Engineer: How does a binder cover a patch of methionines and aromatic rings, much of it on loops, while accommodating the arginines and lysines among them? That is the problem on this TfoX/Sxy family protein from a Chloroflexota bacterium.

The target sequence is: MPREMPKFTKTPPEVVAAFDGASPARSDIARKTMFSYPALFVNGNMFAFTFGPKIAVRLDETGRAKATKAGARRFEPMPGRPMGEYVEVPAKDMKGASLKRWIADGLAYAETLPAKTAKTKKTASKNTSKKANK

Our starting 90-residue minibinder is: QLFDVSRYRFTPEERAQVLELMRAILAPDYPLDPDPEEIRIERLMFADHPEVQGVIRFLFYLRGLLGSDPEKARAAREAIRAIRREIRAQ

Backbone model:
């Protein structure tokens, strides 16, 4: 079989609406895009995003094991190629309170990660952080 | 970076994908630098298409310039238009 050419299927408007409705309402959470897909960041660390018709959340190893028992699979942007710490939200959980719980779990994990800030290691941050602050 | 898209020949399928990637990467609210997760997605999705990966990396670079001073942003927009034109002409 020929290799499949990757596709960037547009996220259906109802999935975007469900994702945004399930997103935590906090001023320290940034909504950005990644390949036109909505994505949520806390302290510079991504924890949830849409990808075509799907939603993925970031979990640690324990969280991924729990998610597998709850019916989730690893998130794969291409079949057979799982992406890091991300799991795909099961179709049954793609809206409402279930989705809120999945996204909240991703947020909780991401809050434990080192912040990605304009203040870098001391030796390099002086030139860049000075510009960024002013 | 002296990346020149005209030095690469893309299959018809690859050309269509480059045009779709330009839309996807340059959408509103893009970050200045690619997030490590964007890089990871690119590597996972296009492992078998190294020419397309090269264009994606160059598009990330140009996207960063769009957030720079007005002169660099203008040059980046001109470069983006030139890529689109070249891909369509092949």
């Amino acid at each position: 079989m020929p290799r499949e050419m990757p596709k960037f299927t547009k996220t259906p408007p109802e999935v975007v609406a469900a994702f945004d409705g399930a997103s935590p309402a906090r001023s320290d959470i940034a909504r950005k895009t990644m390949f036109s897909y909505p994505a949520l960041f806390v302290n510079g660390n991504m924890f949830a995003f849409t990808f075509g018709p799907k939603i993925a959340v970031r979990l640690d190893e324990t969280g991924r094991a729990k998610a597998t028992k709850a019916g989730a699979r690893r998130f794969e942007p291409m079949p057979g190629r799982p992406m890091g710490e991300y799991v795909e939200v099961p179709a049954k959980d793609m809206k409402g309170a279930s989705l809120k719980r999945w996204i909240a779990d991703g947020l909780a994990y991401a809050e434990t990660l080192p912040a990605k800030t304009a203040k870098t290691k001391k030796t390099a941050s002086k030139n860049t952080s000075k510009k960024a602050n002013k | 970076q002296l990346f020149d898209v005209s030095r690469y020949r893309f299959t018809p399928e690859e050309r269509a994908q480059v045009l779709e990637l330009m839309r996807a990467i340059l959408a509103p609210d893009y970050p200045l630098d690619p997030d490590p997760e964007e890089i990871r997605i690119e590597r996972l999705m296009f492992a078998d298409h190294p020419e397309v990966q090269g264009v994606i990396r160059f598009l990330f670079y140009l996207r960063g310039l769009l957030g720079s001073d007005p002169e660099k942003a203008r040059a980046a927009r001109e470069a983006i238009r030139a890529i689109r034109r070249e891909i369509r002409a092949q």

Analyst: Every structure and outcome here is a prediction, with no measured affinity behind it. Each design is made from the best so far, the reference, and compared with it.

Engineer: Take binder L21→I in helix 1 and I41→T in helix 2. L21 touches target F8 and F35, and I41 touches target M34, F35, F51 and M83. Would this design improve our hit?

Analyst: No, it is a predicted setback. I21 keeps both partners, but T41 retains only target M83. A smaller, polar side chain probably covers that greasy patch poorly, though the changes are not separated.

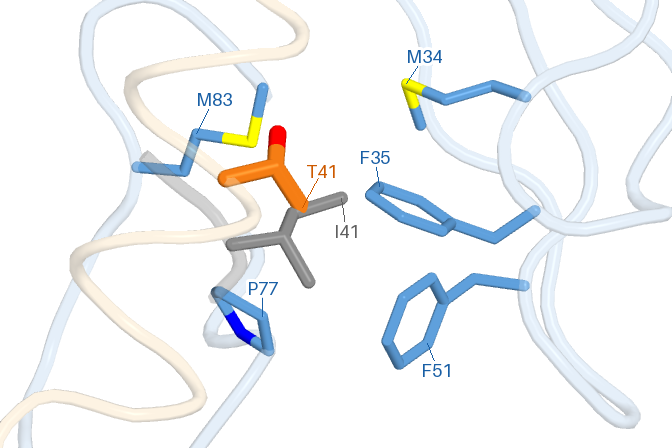
Binder I41→T, with the old side chain gray, the new one orange, and target M34, F35, F51 and M83 blue. Only one of the repeated predictions is pictured each time, with dashes for its possible hydrogen bonds; only those that persist from model to model count as bonds in the text.

Engineer: In helix 2, binder E37 contacts target M46 and M83, salt-bridges to R58 and hydrogen-bonds to Y86. Binder E38 lies against target M34 and F35. What do E37→D and E38→D do to the interaction?

Analyst: Nothing notable; it is predicted to hold, and the reference stays. The pose shifts, leaving D37 near the like charge of target E85 and D38 without a lasting partner. New contacts may compensate: binder Y30 meets target F35, and binder P31 meets target M34 and F41.

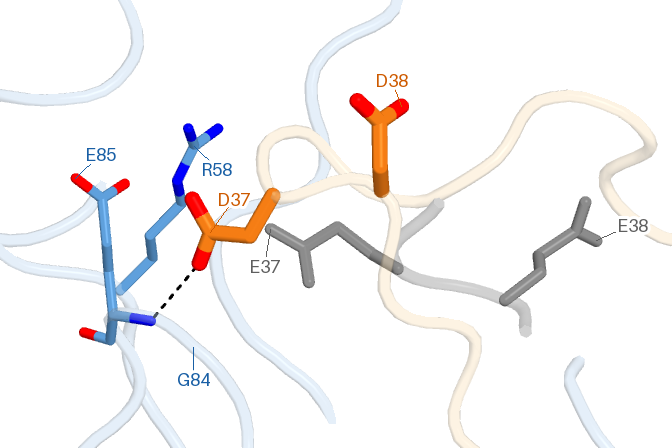
Binder E37→D and E38→D with target R58 and E85, the old binder overlaid on the new pose.

Engineer: Imagine only F46→Y, where the binder's helix 2 touches target P6 and F8. How would affinity compare?

Analyst: Higher predicted affinity, so this becomes the reference. Y46 touches just target P6, while binder Q17, E20 and A24 gain contact with target F8. The added hydroxyl may favor a ring position that lets helix 1 close around that phenylalanine.

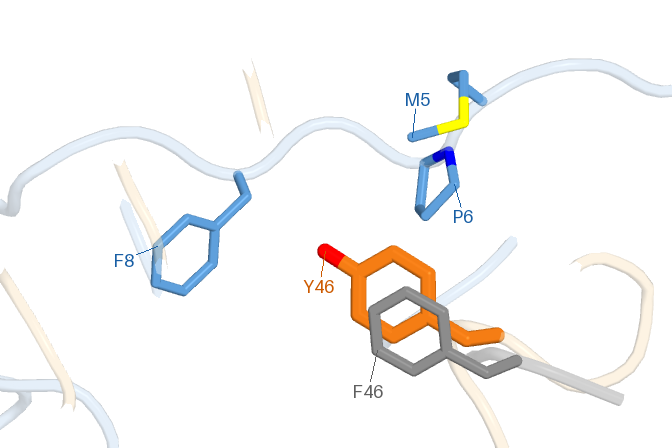
Binder F46→Y beside target M5, P6 and F8.

Engineer: Binder loop residue A27 grazes target S36. L44, in helix 2, rests on target P77, R81 and M83, with a backbone hydrogen bond to R81. Would A27→F with L44→F be an improvement?

Analyst: No, a large predicted setback, and no reliable binding arrangement emerges. Either rigid ring might crowd the interface, but neither can be singled out.

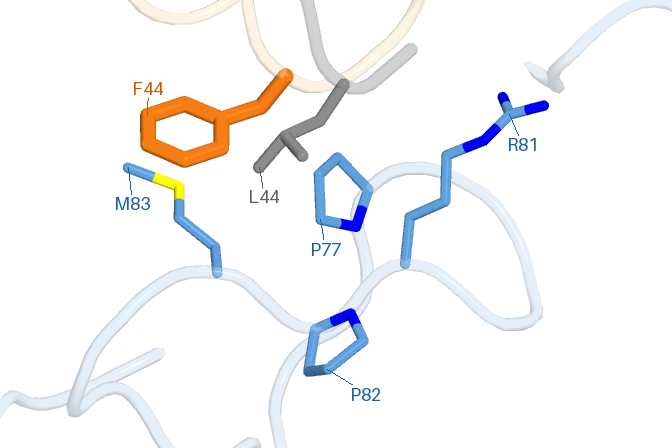
Binder L44→F, overlaid on the earlier pose, with target P77, R81 and M83.

Engineer: Binder Y30, in a loop, now sits against target F35. Say what Y30→F does.

Analyst: It greatly loosens the modelled interaction. F30 only brushes that ring, and binder A24 loses its contact with target F35 and its backbone hydrogen bond to target S36. Only a hydroxyl is removed, so a polar group here may help position the loop.

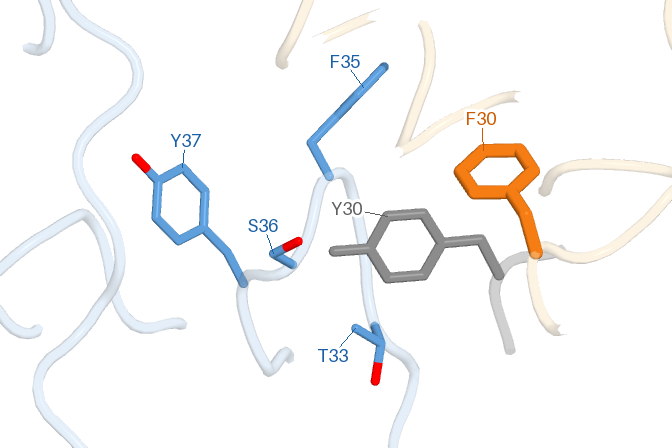
Binder Y30→F near target T33, F35 and S36.

Engineer: Binder E20, in helix 1, touches target F8. E38 contacts target M34 and F35, hydrogen-bonding to the latter's backbone. How would affinity compare with E20→D and E38→V?

Analyst: Much lower than the reference, by prediction. D20 has no persistent contact, and V38 keeps the packing without the hydrogen bond. Shorter reach at one position or lost polarity at the other could be responsible.

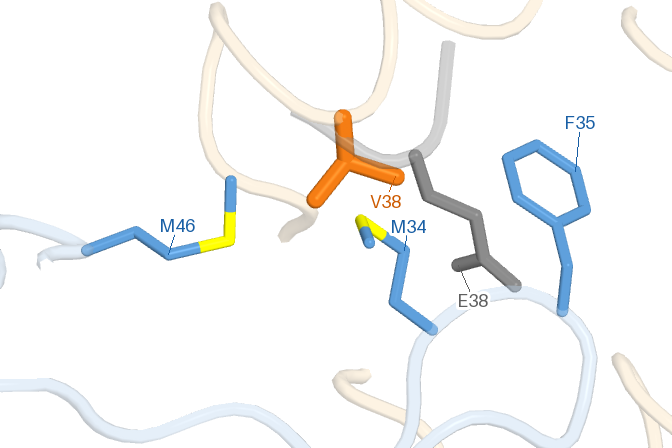
Binder E38→V with target M34, F35 and M46.

Engineer: Binder E13, in helix 1, touches target M5, while M45, in helix 2, spans target P6, F8, F51 and P77. Would adopting E13→H and M45→A help?

Analyst: No, the computed setback is large. H13 keeps its partner and adds a hydrogen bond to the target P6 backbone, but A45 reaches only target F8. The space vacated by methionine is the likelier cause, though that change is not isolated.

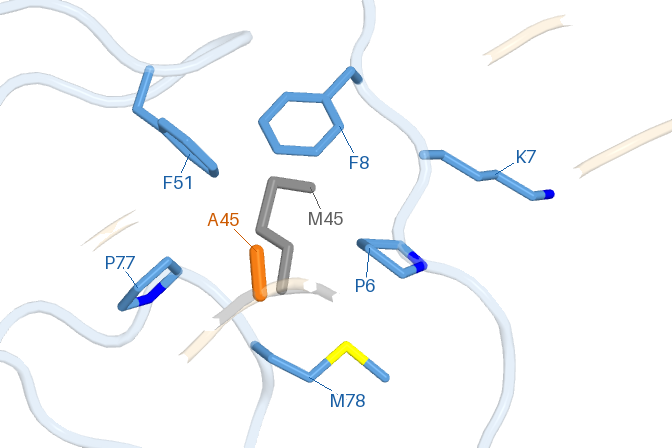
Binder M45→A among target P6, F8, F51 and P77.

Engineer: What do binder L44→M and F60→A do? L44 sits on target P77, R81 and M83, and F60 reaches target F35 from helix 3.

Analyst: They are predicted to loosen the interaction sharply. M44 keeps those neighbors but loses the backbone hydrogen bond to target R81, and A60 falls out of contact. Either loss could matter, since flexible methionine lacks leucine's shape and alanine cannot fill in for a ring.

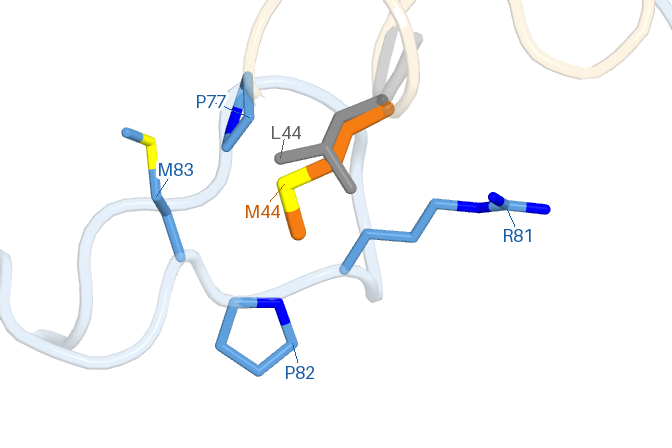
Binder L44→M beside target P77, R81 and M83.

Engineer: Picture binder E37→Q with Y46→D. E37 touches target M46 and M83 and hydrogen-bonds to Y86; binder Y46 rests on target P6. Where would affinity stand?

Analyst: Far below the reference in the prediction, with no dependable pose. Replacing a ring against proline with a small charged group seems costly, but neutralizing the glutamate may also contribute.

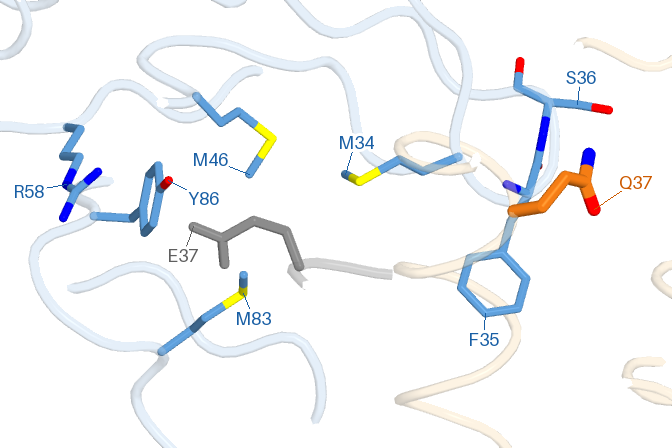
Binder E37→Q, overlaid on the earlier pose, with target M46, R58, M83 and Y86.

Engineer: Binder D48, in the loop after helix 2, salt-bridges to target R81 and meets target R3 through packing and a backbone hydrogen bond. Would D48→S improve our hit?

Analyst: No, a major setback is predicted, and the binder's placement becomes uncertain. Serine is polar but neutral, which suggests that negative charge matters between these arginines.

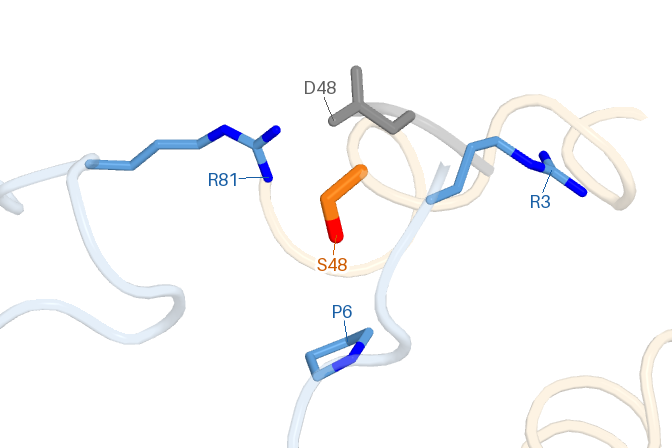
Binder D48→S, overlaid on the earlier pose, with target R3, P6 and R81.

Engineer: And what does D48→L do at that same spot between target R3 and R81?

Analyst: It severely weakens the computed interaction, again without a trustworthy pose. Leucine offers more packing surface but no salt bridge, so both replacements point toward a need for the carboxylate.

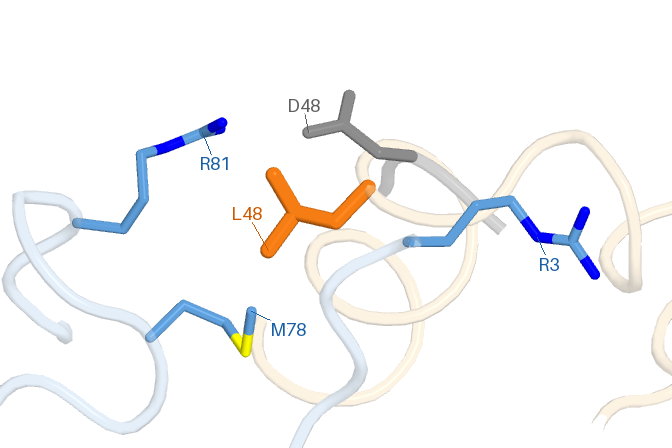
Binder D48→L with target R3, M78 and R81.

Engineer: Binder I41 now contacts target F35, F51 and M83. How would a design differing only by I41→N compare?

Analyst: Its expected affinity is much lower, and no convincing complex forms. Burying an amide among nonpolar side chains probably sacrifices hydration for little return. That fits the earlier design containing threonine here.

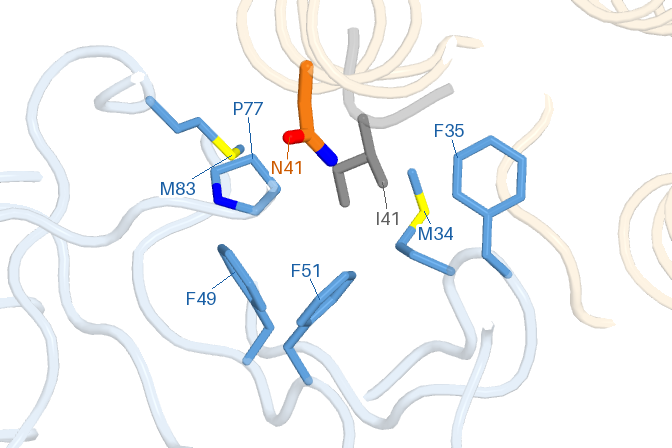
Binder I41→N among target F35, F49, F51 and M83.

Engineer: Would E37→M alone be a step forward? The binder's glutamate lies against target M46 and M83 and bonds to Y86.

Analyst: No, it is predicted to be a long step back. M37 touches target M34, F49 and M83 without that hydrogen bond, and helix 1 contacts rearrange. Since aspartate is tolerated in the paired design without the bond either, charge or polarity may matter more than any particular partner.

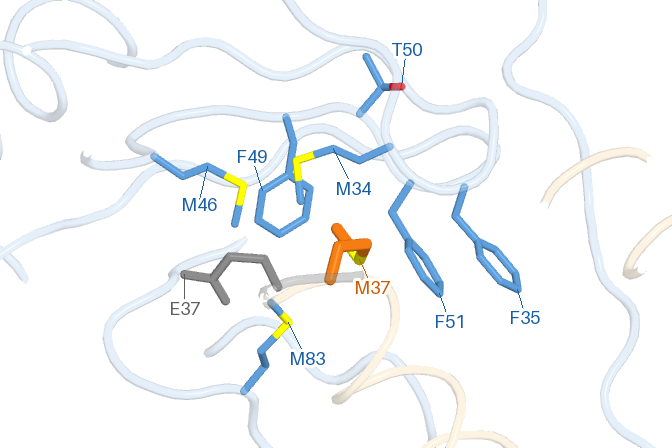
Binder E37→M with target M34, F49 and M83.

Engineer: Binder E42, in helix 2, only skims target F35. Say what E42→M does.

Analyst: It loosens the predicted interaction. M42 makes no more contact than before, while binder Q17, E20 and A24 all lose target F8. The local contacts do not explain that distant effect.

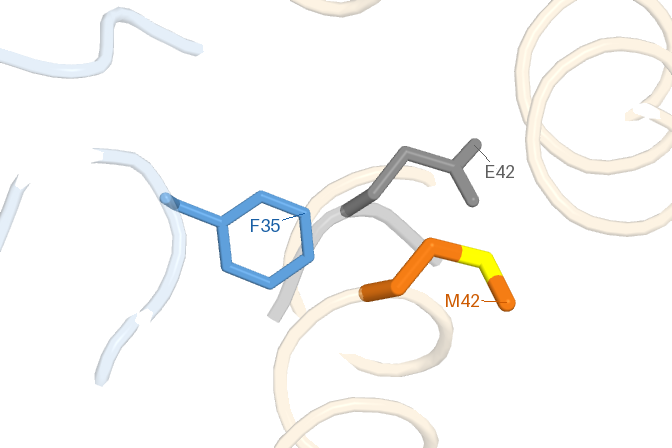
Binder E42→M near target F35.

Engineer: Binder Q17, in helix 1, touches target M5 and F8 and hydrogen-bonds to the P6 backbone. Binder F60 touches target F35. How would affinity compare after Q17→E and F60→H?

Analyst: It is computed to be far lower. E17 keeps its packing and bonds to the target F8 backbone instead. H60 makes no stable contact, and binder I41 also loses target F35. Uncovering that ring is a plausible cost, although the new charge may share the blame.

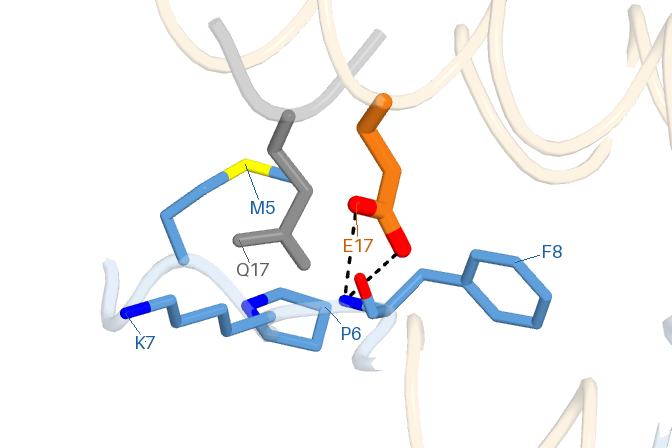
Binder Q17→E alongside target M5, P6, K7 and F8.

Engineer: Back at binder E37, beside target M46, M83 and Y86, would E37→I improve on the reference?

Analyst: No, it is a large modelled setback. I37 still touches both methionines but cannot hydrogen-bond to the tyrosine. As with methionine at this position, hydrophobic contact appears to be a poor substitute for an acidic group.

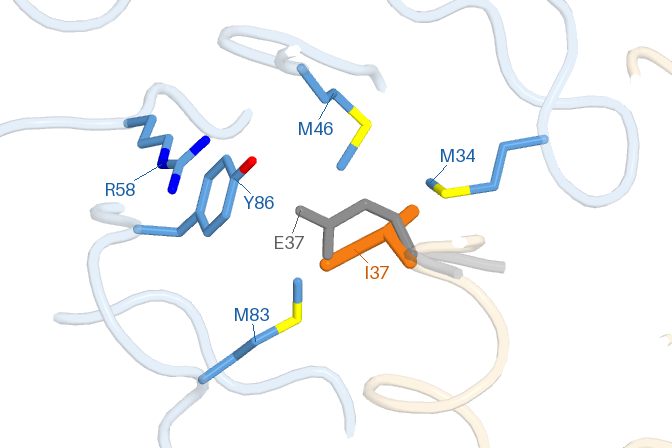
Binder E37→I with target M46, R58, M83 and Y86.

Engineer: What happens with binder E42→F and L44→M? E42 brushes target F35, while L44 contacts target P77, R81 and M83.

Analyst: The predicted interaction becomes much looser. F42 still hardly reaches its neighbor, and M44 again keeps the packing but loses the backbone bond to target R81. That repetition casts suspicion on M44, but it never appears alone, and replacing E42 is already unfavorable with methionine.

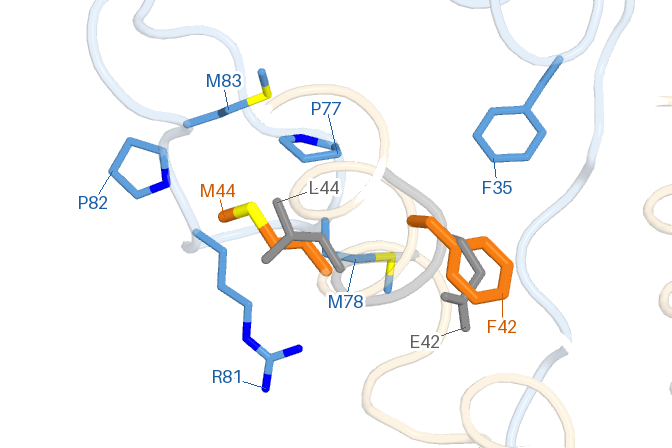
Binder L44→M and E42→F with target F35, P77, R81 and M83.

Engineer: Imagine two binder loop changes, Y30→H and H49→F. Y30 contacts target F35. H49 touches target R3 and M5 and hydrogen-bonds to R3 and the E4 backbone. How would affinity compare?

Analyst: It is predicted to be higher, making this the reference. Binder F49 gives up those hydrogen bonds but lies along target R3, E4, M5 and P6, while H30 lightly touches target T33, M34 and F35. Binder F10 gains target M5, and Q17 moves its hydrogen bond to the target F8 backbone. Broader packing along the target's N-terminal stretch may explain the gain, though neither change can take sole credit.

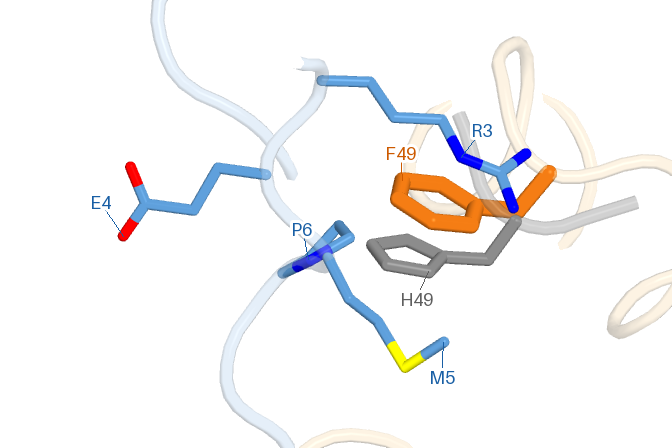
Binder H49→F with target R3, E4, M5 and P6, the old binder overlaid on the new pose.

Engineer: Binder E20 rests against target F8, and P36, in helix 2, has no regular target partner. Would E20→R with P36→E improve our hit?

Analyst: No, the prediction is a large setback. Neither new residue holds a contact, the pose shifts, and binder E37 loses its bond to target Y86. Reversing a charge near a basic target segment could be responsible, as could removing a proline that shapes the helix.

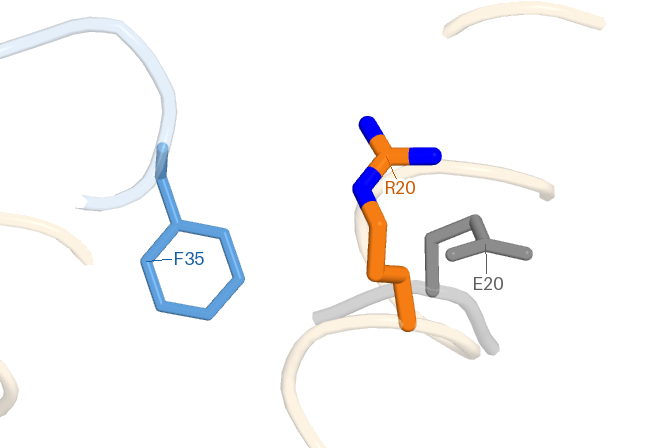
Binder E20→R with target F35, the old binder overlaid on the new pose.

Engineer: Which design comes out best overall?

Analyst: The one carrying F46→Y, Y30→H and H49→F. Its predicted binding is far better than the start's, and its interface is modelled with confidence.

Its sequence is: QLFDVSRYRFTPEERAQVLELMRAILAPDHPLDPDPEEIRIERLMYADFPEVQGVIRFLFYLRGLLGSDPEKARAAREAIRAIRREIRAQ

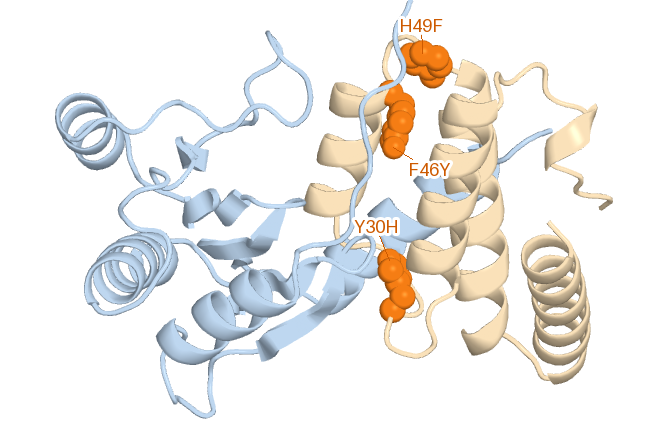
The final complex, with the target pale blue, the binder pale orange, and side chains that differ from the start as orange spheres.

Engineer: So what does this target want from a binder?

Analyst: The predictions favor a nonpolar center. Binder L21, A24, I25, I41 and F60 surround target F35, binder M45 reaches target P6, F8 and F51, and binder L44 fits against target P77, R81 and M83. The evidence is most direct for I41. Along the target's N-terminal stretch, they favor aromatic rings: tyrosine at binder position 46, and phenylalanine at 49 when paired with histidine at 30.

Around that center, they favor acidic side chains, with binder D48 paired to target R81 and binder E37 near target Y86, while binder Q17 and E38 hydrogen-bond to the target backbone. They argue against polar residues at binder position 41, hydrophobic replacements at 37 or 42, losing the charge at 48, and phenylalanine at 30. Shrinking M45 or F60 and replacing L44 or E20 also look risky, though that evidence comes only from paired changes.